# Learning a Binding Surface One Swap at a Time

## The target and its site

The target is a DUF4469 domain-containing protein from an unclassified Treponema; the sequence below may be only one domain of it. The binder is a small protein built mainly from two helices. Every structure here, and every gain, loss or tie, is a computational estimate, not a measurement, and whether any of these designs really binds is unknown.

Target sequence: MARTTGRNTRTDRRISLSASTPSASLAVRSVRTDAENRAGVGDYIRILGRDLHFEPEDARCGVFFVDGSAARSPEYEVVTNEVVVARVPAGLSAGPYLLRLRRSGGEGGYHELGASSVFIVE

Starting binder: SINPAGMSLEELERFVAKMAKLAVVVKAELAQGGLPEEVERQNYETIALYEVGKVELAKKRAAN

This is the structural model for those sequences.
């Protein structure tokens, strides 16, 4: 009877739970220029996808520009499951970044989504 | 889209140097596993872009 089925198998709290969408789910464009996957510091970007909603007040969630460290977008105009409008943070150097959207995954921690291409800060 | 072949030598050197930093991050994430499918796909595309950038940089240096 003492089978250890109660052993916590959730040592990695970020388990993919939903039937995750296999396609690239984030389409990213500059609000100002409509350019794909590029915008200037301080510009807003529009992100289209599915299941994107996050609480902006939760600093662990949001839109992140990653290049070895992570810079969180400081301002969000729209945050829904289909559309996120976020500002490119001040102080980023020009060049490529990984663009990541992190949202709650319920009891499983957080999920990260990304565009199909790197993001260029201009 | 990102086109390394269209960059100046100086732009390409900066681009490749920064992509090398991204490649370190994404390779570590891939090695750790457990990535959502969309993130995993982006990570492989980032590595591929870095490799293309290195090839184009070598070509541009050889032409100069």
């Amino acid at each position: 009877m003492a089978r250890t089925t109660g052993r916590n198998t959730r040592t990695d709290r970020r388990i993919s739970l939903s039937a995750s969408t296999p396609s690239a789910s984030l389409a990213v464009r500059s609000v100002r220029t409509d350019a794909e996957n590029r915008a200037g510091v301080g510009d807003y970007i529009r992100i289209l996808g599915r299941d994107l909603h996050f609480e902006p007040e939760d600093a662990r969630c949001g839109v992140f520009f990653v290049d070895g460290s992570a810079a969180r977008s400081p301002e969000y105009e729209v945050v829904t499951n289909e559309v996120v409008v976020a500002r490119v943070p001040a102080g980023l150097s020009a060049g490529p970044y990984l663009l990541r959207l992190r949202r709650s995954g319920g009891e499983g921690g957080y999920h990260e989504l990304g565009a199909s291409s790197v993001f260029i800060v201009e | 889209s990102i086109n390394p072949a269209g960059m100046s030598l100086e732009e390409l050197e900066r681009f490749v140097a920064k992509m090398a930093k991204l490649a370190v991050v994404v390779k570590a994430e891939l090695a750790q596993g457990g990535l959502p499918e969309e993130v995993e796909r982006q990570n492989y595309e980032t590595i591929a872009l870095y490799e293309v950038g290195k090839v184009e940089l070598a070509k541009k240096r050889a032409a100069n």

The modelled site mixes greasy and charged ground. On the target, Pro96, Tyr97 and Leu98 lie along a strand, with Val118 in a loop and Ile120 in another strand. Asp67, in a loop, carries a negative charge, and Arg100, on a strand, a positive one.

In the starting model, the binder's first helix covers much of this. Phe15, Met19, Leu22 and Val26 supply greasy contacts, Lys18 forms a salt bridge with the target's Asp67, and Glu29 forms one with Arg100. The second helix adds Thr46 and Leu49 against Val118, while Gln42 hydrogen-bonds to Arg100 and, through its side chain, to the backbone of Ala115. Each trial below changes the running best, which at first is this starting binder.

## The greasy contacts at Leu98 and Val118

Trial 1 is Val26 to Tyr. Val26 sits on the first helix and rests against the target's Leu98. Introduced into the running best, Val26 to Tyr is predicted to produce a large loss in binding to the target. The model gives no trustworthy placement for the new side chain. A likely reason is size: tyrosine is much bulkier than the valine that fits beside Leu98. The starting binder stays the running best.

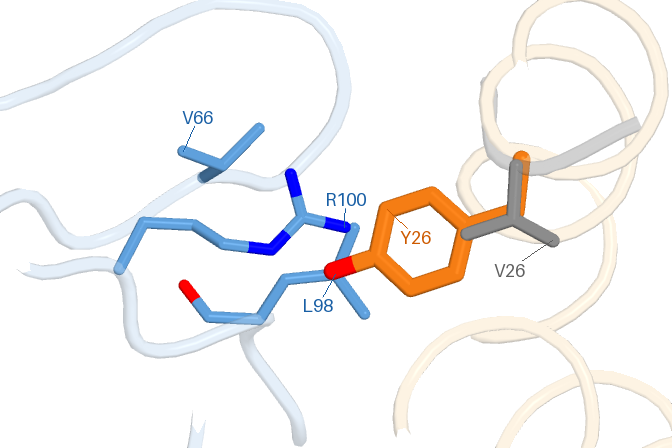
Val26 to Tyr laid onto the earlier design's pose, near the target's Val66, Leu98 and Arg100, with the old side chain gray, the new one orange and the target's residues blue. Only one of the repeated predictions is pictured each time, with dashes for its possible hydrogen bonds; only those that persist from model to model count as bonds in the text.

Trial 2 moves to the second helix with Leu49 to Trp. Leu49 packs against the target's Val118. The binder with Leu49 to Trp is predicted to underperform the running best. Trp49 keeps no lasting contact with the target, so the touch on Val118 is gone. The larger ring system probably cannot settle where leucine did. The running best is unchanged.

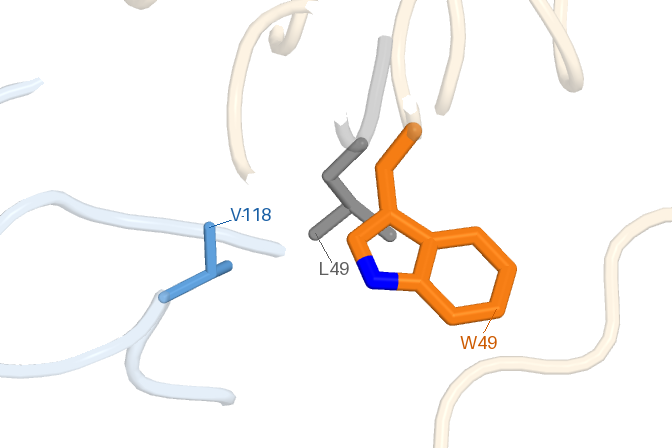
Leu49 to Trp, with the target's Val118.

## The connecting loop and position 25

Trial 3 is Gly34 to Asp, in the loop between the helices. Gly34 touches nothing on the target. Variant Gly34 to Asp behaves, in the predictions, as an improved binder. Asp34 makes no target contact either, so the interface does not explain the gain. The swap is carried forward, and the binder with Asp34 becomes the running best.

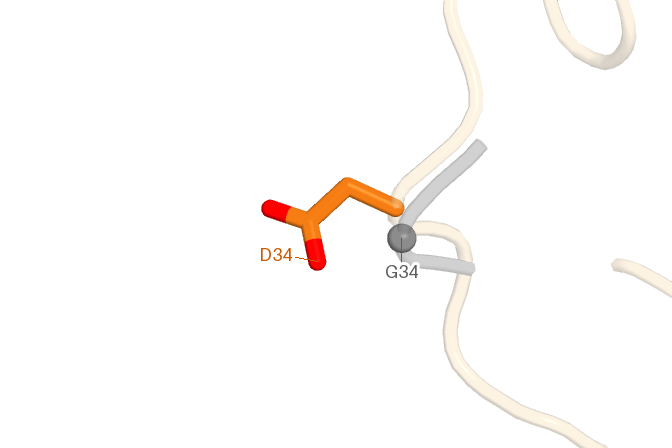
Gly34 to Asp in the binder's loop, with no target residue close enough to be drawn.

Trial 4 makes two swaps together: Val25 to Ile on the first helix and Glu37 to Pro at the second helix. Val25 only grazes the target's Val66, Asp67, Gly68 and Leu98, and Glu37 touches nothing there. Should Val25 to Ile and Glu37 to Pro be made, recognition of the target is predicted to improve. Ile25 now packs on Asp67, perhaps because it is slightly larger than valine, while Pro37 still makes no target contact. Elsewhere, the binder's Glu29 no longer sits close to the like-charged Glu112 of the target. No trial separates the two swaps, so neither earns the credit alone. Both are kept in the new running best.

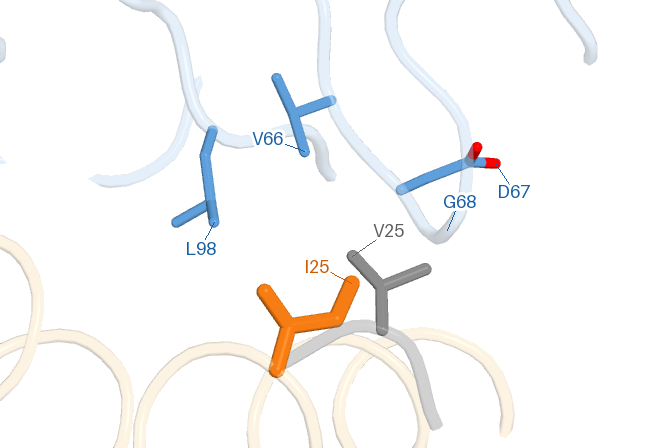
Val25 to Ile, with the target's Val66, Asp67, Gly68 and Leu98.

## Helix positions that do not touch the target

Trial 5 is Val24 to Thr, on the first helix. Val24 has no steady contact with the target. Affinity of the binder for the target following Val24 to Thr, with the running best as reference, is predicted to decrease sharply. Thr24 makes no target contact, and Gln42 even gains packing on the target's Ala115, so the contacts do not account for the loss. Threonine is close to valine in size but more polar, which may suit the binder's own fold less well. The running best stands.

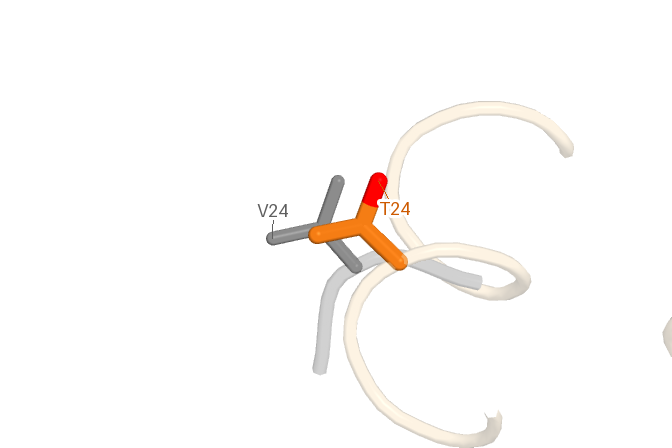
Val24 to Thr on the first helix, with no target residue close enough to be drawn.

Trial 6 is Gly53 to Ser, on the second helix, where glycine is also clear of the target. Introduced into the running best, Gly53 to Ser is predicted to produce essentially no net change in binding to the target. Ser53 stays clear too, which agrees with the flat result. The swap is not carried forward.

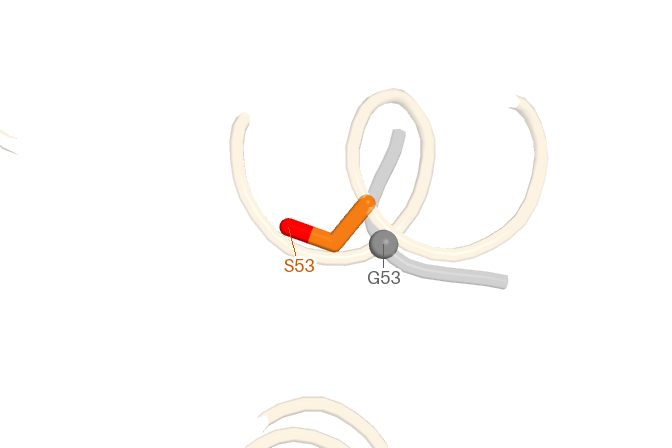
Gly53 to Ser on the second helix, with no target residue close enough to be drawn.

## The charge facing Arg100

Trial 7 is Glu29 to Trp. Glu29, on the first helix, forms a salt bridge with the target's Arg100. The binder with Glu29 to Trp is predicted to underperform the running best by a wide margin. Trp29 still packs on Arg100, but it has no negative charge to pair with it, and that is the likeliest cost. The pose also shifts: Ile25 loses Asp67, and Val39 loses its packing on Arg100 and Glu112. The running best keeps Glu29.

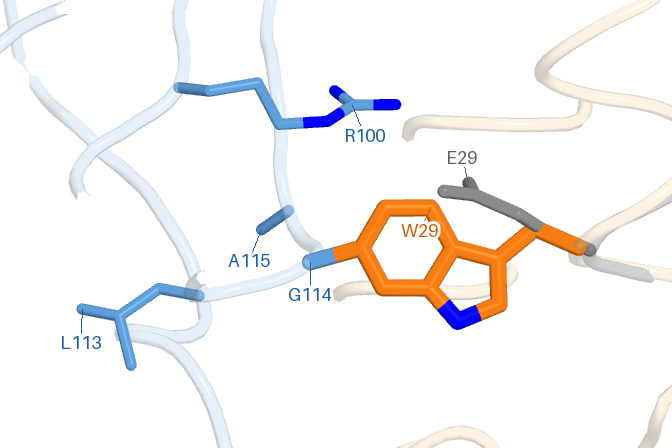
Glu29 to Trp, with the old binder laid onto the new pose, near the target's Arg100, Leu113, Gly114 and Ala115.

## Along the second helix

Trial 8 pairs Ile47 to Val with Ala58 to Val. Neither original residue touches the target. Variant Ile47 to Val with Ala58 to Val behaves as a compromised binder in the predictions. Neither new valine reaches the target, so the contacts offer no explanation, and the pair leaves open which swap matters. Neither is carried forward.

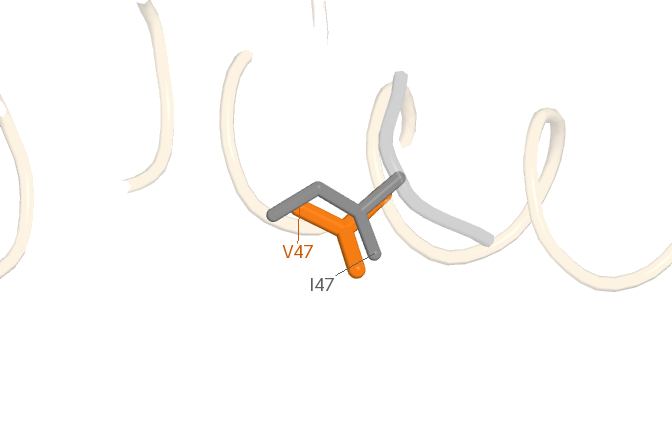
Ile47 to Val on the second helix, with no target residue close enough to be drawn.

Trial 9 is Glu38 to Phe. Glu38 packs on the target's Ala24 and Leu113. Should Glu38 to Phe be made, recognition of the target is predicted to deteriorate. Yet Phe38 keeps both contacts and adds Ser25, while the side chain of Gln42 gains a hydrogen bond to the backbone of Ala115, along with packing on that residue. More contact does not bring a better prediction here. One possible reason is that a greasy ring suits this spot less than a charged, polar side chain. The running best keeps Glu38.

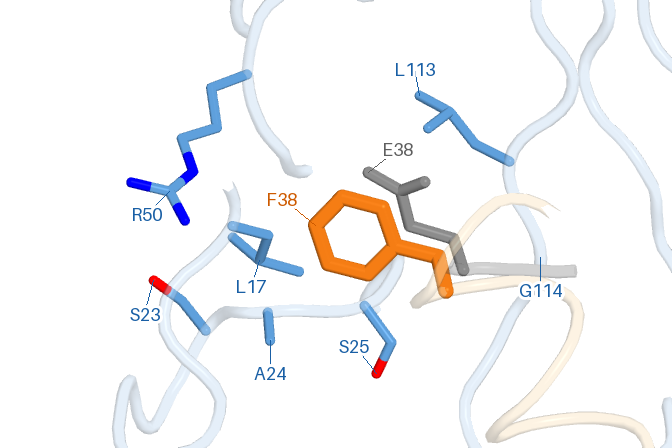
Glu38 to Phe, with the target's Ala24, Ser25, Leu113 and neighboring residues.

Trial 10 combines Tyr44 to Arg, Ile47 to Val and Val52 to Thr. None of the three original residues touches the target. Affinity of the binder for the target following these swaps, with the running best as reference, is predicted to increase. The new side chains make no target contact, but the pose shifts. Lys21 now packs on Asp67, Ile25 trades Asp67 for Leu98, and Glu38 packs on Ser25, while Val39 gives up Arg100 and Glu112. The shift may contribute, but no single swap can be credited. Ile47 to Val, part of a losing pair earlier, belongs to a gaining trio here, so its effect remains unresolved. All three are carried forward in the new running best.

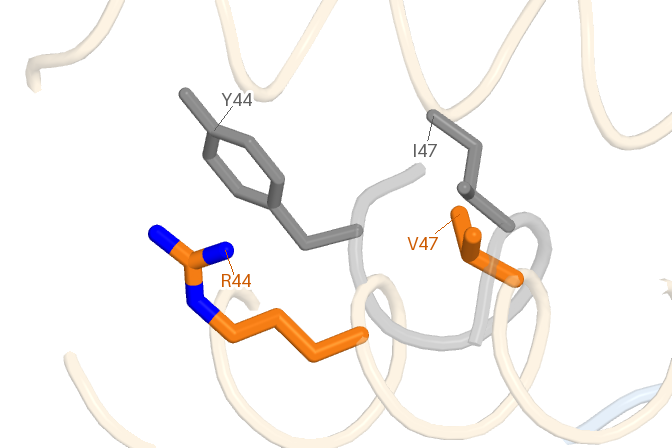
Tyr44 to Arg and Ile47 to Val on the second helix, with no target residue close enough to be drawn.

Trial 11 is Gln42 to Phe. In the current pose, Gln42 packs on the target's Ser116. Introduced into the running best, Gln42 to Phe is predicted to produce almost no net change in binding to the target. Phe42 keeps Ser116 and adds Ala24, and Lys18 gains hydrogen bonds with Ser93 and Tyr97 as well as packing on Ala94. Against that, Met19 loses Val118 and Glu38 loses Ser25. These gains and losses may roughly cancel. Gln42 remains.

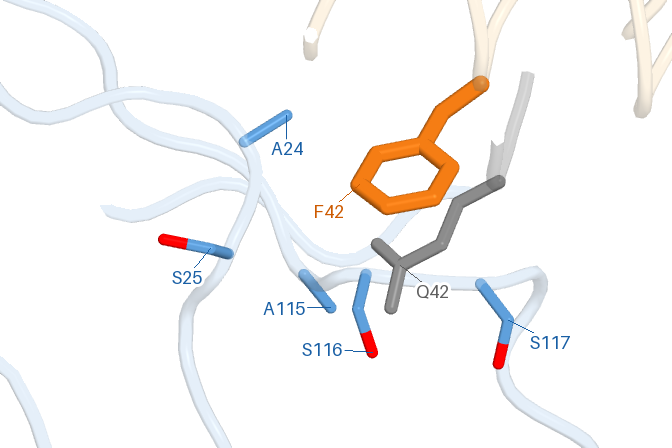
Gln42 to Phe, with the target's Ala24, Ser25, Ala115, Ser116 and Ser117.

## Back to the first helix and its charges

Trial 12 changes three residues: Ile25 to Leu, Glu29 to Pro and Leu35 to Ser. Ile25 packs on the target's Leu98. Glu29 packs on Pro22 and holds its salt bridge with Arg100, although it again lies near the like-charged Glu112. Leu35, in the loop, brushes Thr21 and Pro22. The binder with all three swaps is predicted to underperform the running best by a wide margin. Leu25 only skims Leu98 and its neighbors, and Pro29 and Ser35 hold no steady target contact. The pose shifts, costing Ile2 its contact with Val118, Lys21 that with Asp67 and Val26 that with Leu98. New contacts from Val39 to Leu113 and from Gln42 to Leu98 and the backbone of Leu99 do not rescue it. Losing the charge at position 29 probably hurts, but the trial cannot divide the blame. The running best is unchanged.

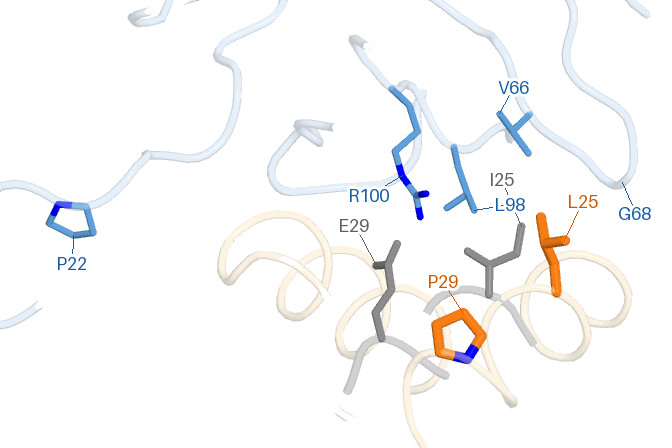
Ile25 to Leu and Glu29 to Pro, with the target's Pro22, Val66, Gly68, Leu98 and Arg100.

Trial 13 is a single swap, Glu29 to Leu, starting from the same Pro22 packing and Arg100 salt bridge. Variant Glu29 to Leu behaves as a severely compromised binder in the predictions. The placement of Leu29 is too uncertain to read contacts from. Leucine cannot supply the negative charge that pairs with Arg100, which is the likely reason. Glu29 stays.

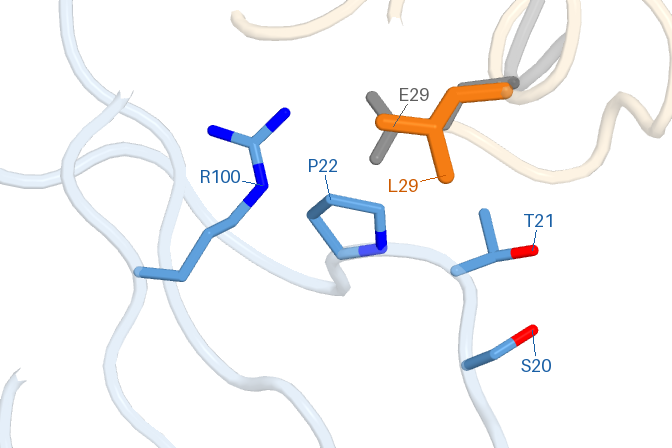
Glu29 to Leu laid onto the earlier design's pose, near the target's Ser20, Thr21, Pro22 and Arg100.

Trial 14 is Lys18 to Tyr. Lys18 forms a salt bridge with the target's Asp67 and packs on Gly95, Pro96 and Tyr97. Should Lys18 to Tyr be made, recognition of the target is predicted to deteriorate badly. Tyr18 still packs on Gly95 and Pro96, but the salt bridge and the Tyr97 contact are gone, and Lys21 also loses Asp67. The missing positive charge probably costs more than the aromatic ring returns. Lys18 stays.

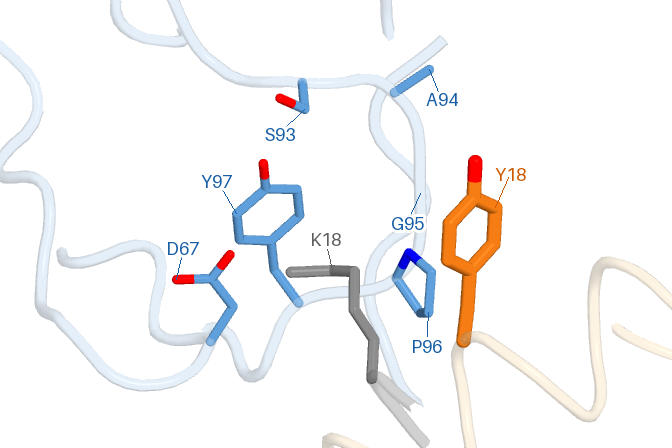
Lys18 to Tyr, with the target's Asp67, Ser93, Ala94, Gly95, Pro96 and Tyr97.

Trial 15 combines Val26 to Arg, Glu29 to Gln and Gln42 to Leu. The originals touch Leu98, then Pro22 and Arg100, then Ser116. Affinity of the binder for the target following these swaps, with the running best as reference, is predicted to decrease greatly. None of the new side chains has a dependable placement. Glutamine resembles glutamate in size but lacks its charge, so a lost Arg100 salt bridge may be part of the cause; the three effects cannot be separated. The running best is kept.

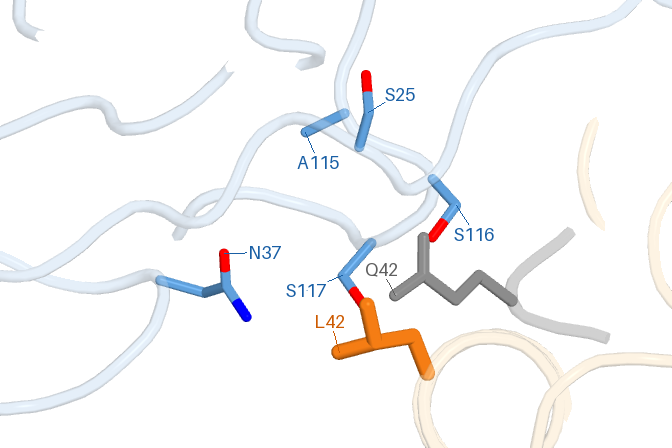
Gln42 to Leu, with the target's Ser25, Asn37, Ala115, Ser116 and Ser117.

Trial 16 is Glu38 to Lys. Glu38 packs on the target's Ser25. Introduced into the running best, Glu38 to Lys is predicted to produce practically no net change in binding to the target. Lys38 keeps the Ser25 contact, and Lys18 gains a hydrogen bond with Tyr97. Reversing the charge appears tolerable, perhaps because the side chain stays long and polar. Glu38 is retained.

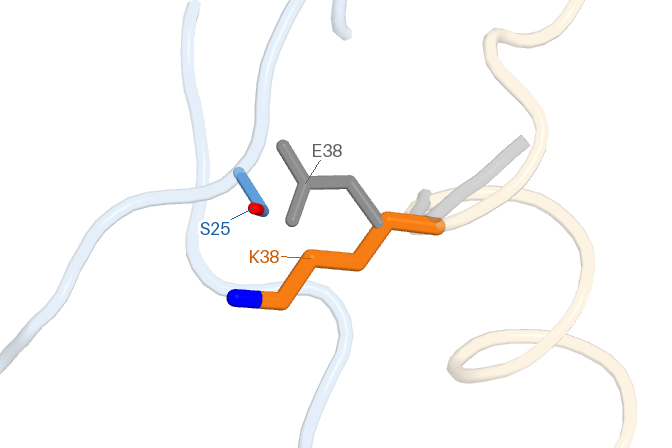
Glu38 to Lys, with the target's Ser25.

## The finished interface

The overall best is the design from trial 10, carrying Val25 to Ile, Gly34 to Asp, Glu37 to Pro, Tyr44 to Arg, Ile47 to Val and Val52 to Thr. It is predicted to bind far better than the starting binder.

Final binder: SINPAGMSLEELERFVAKMAKLAVIVKAELAQGDLPPEVERQNRETVALYETGKVELAKKRAAN

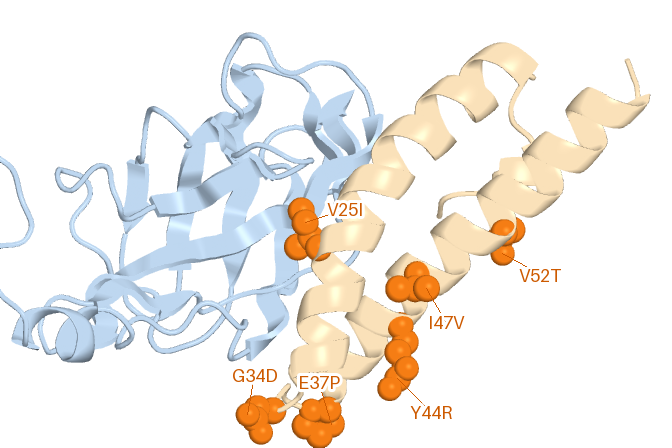
The whole final complex, with the target pale blue, the binder pale orange and the side chains that differ from the start shown as orange spheres.

## What this target wants from a binder

The predictions favor a first helix that pairs charges at both ends of a greasy stretch. Position 18 wants a positive side chain for the target's Asp67, as Lys18 provides. Position 29 wants a negative one for Arg100: tryptophan and leucine each bring a large predicted loss alone, and proline and glutamine appear only in failing combinations.

Between them, position 26 favors a compact greasy residue against Leu98. Tyrosine fails there alone, and arginine fails in company. Isoleucine at 25 is part of a gaining pair and leucine part of a losing trio, so isoleucine is the safer choice, though not an isolated result. Phe15, Met19 and Leu22 complete the greasy surface over Pro96, Tyr97 and Leu98, but they are never varied.

On the second helix, leucine at 49 is favored over tryptophan. Position 38 accepts glutamate or lysine but not phenylalanine, and position 42 tolerates glutamine or phenylalanine. The advice is to avoid trading a paired charge for greasy bulk, and to avoid crowding Leu98 or Val118.

Residues away from the target also deserve care. Aspartate at 34 is favored and threonine at 24 is strongly disfavored, yet neither result is explained by contacts. The gain from the swaps at 44, 47 and 52 belongs to the group until each is tested alone.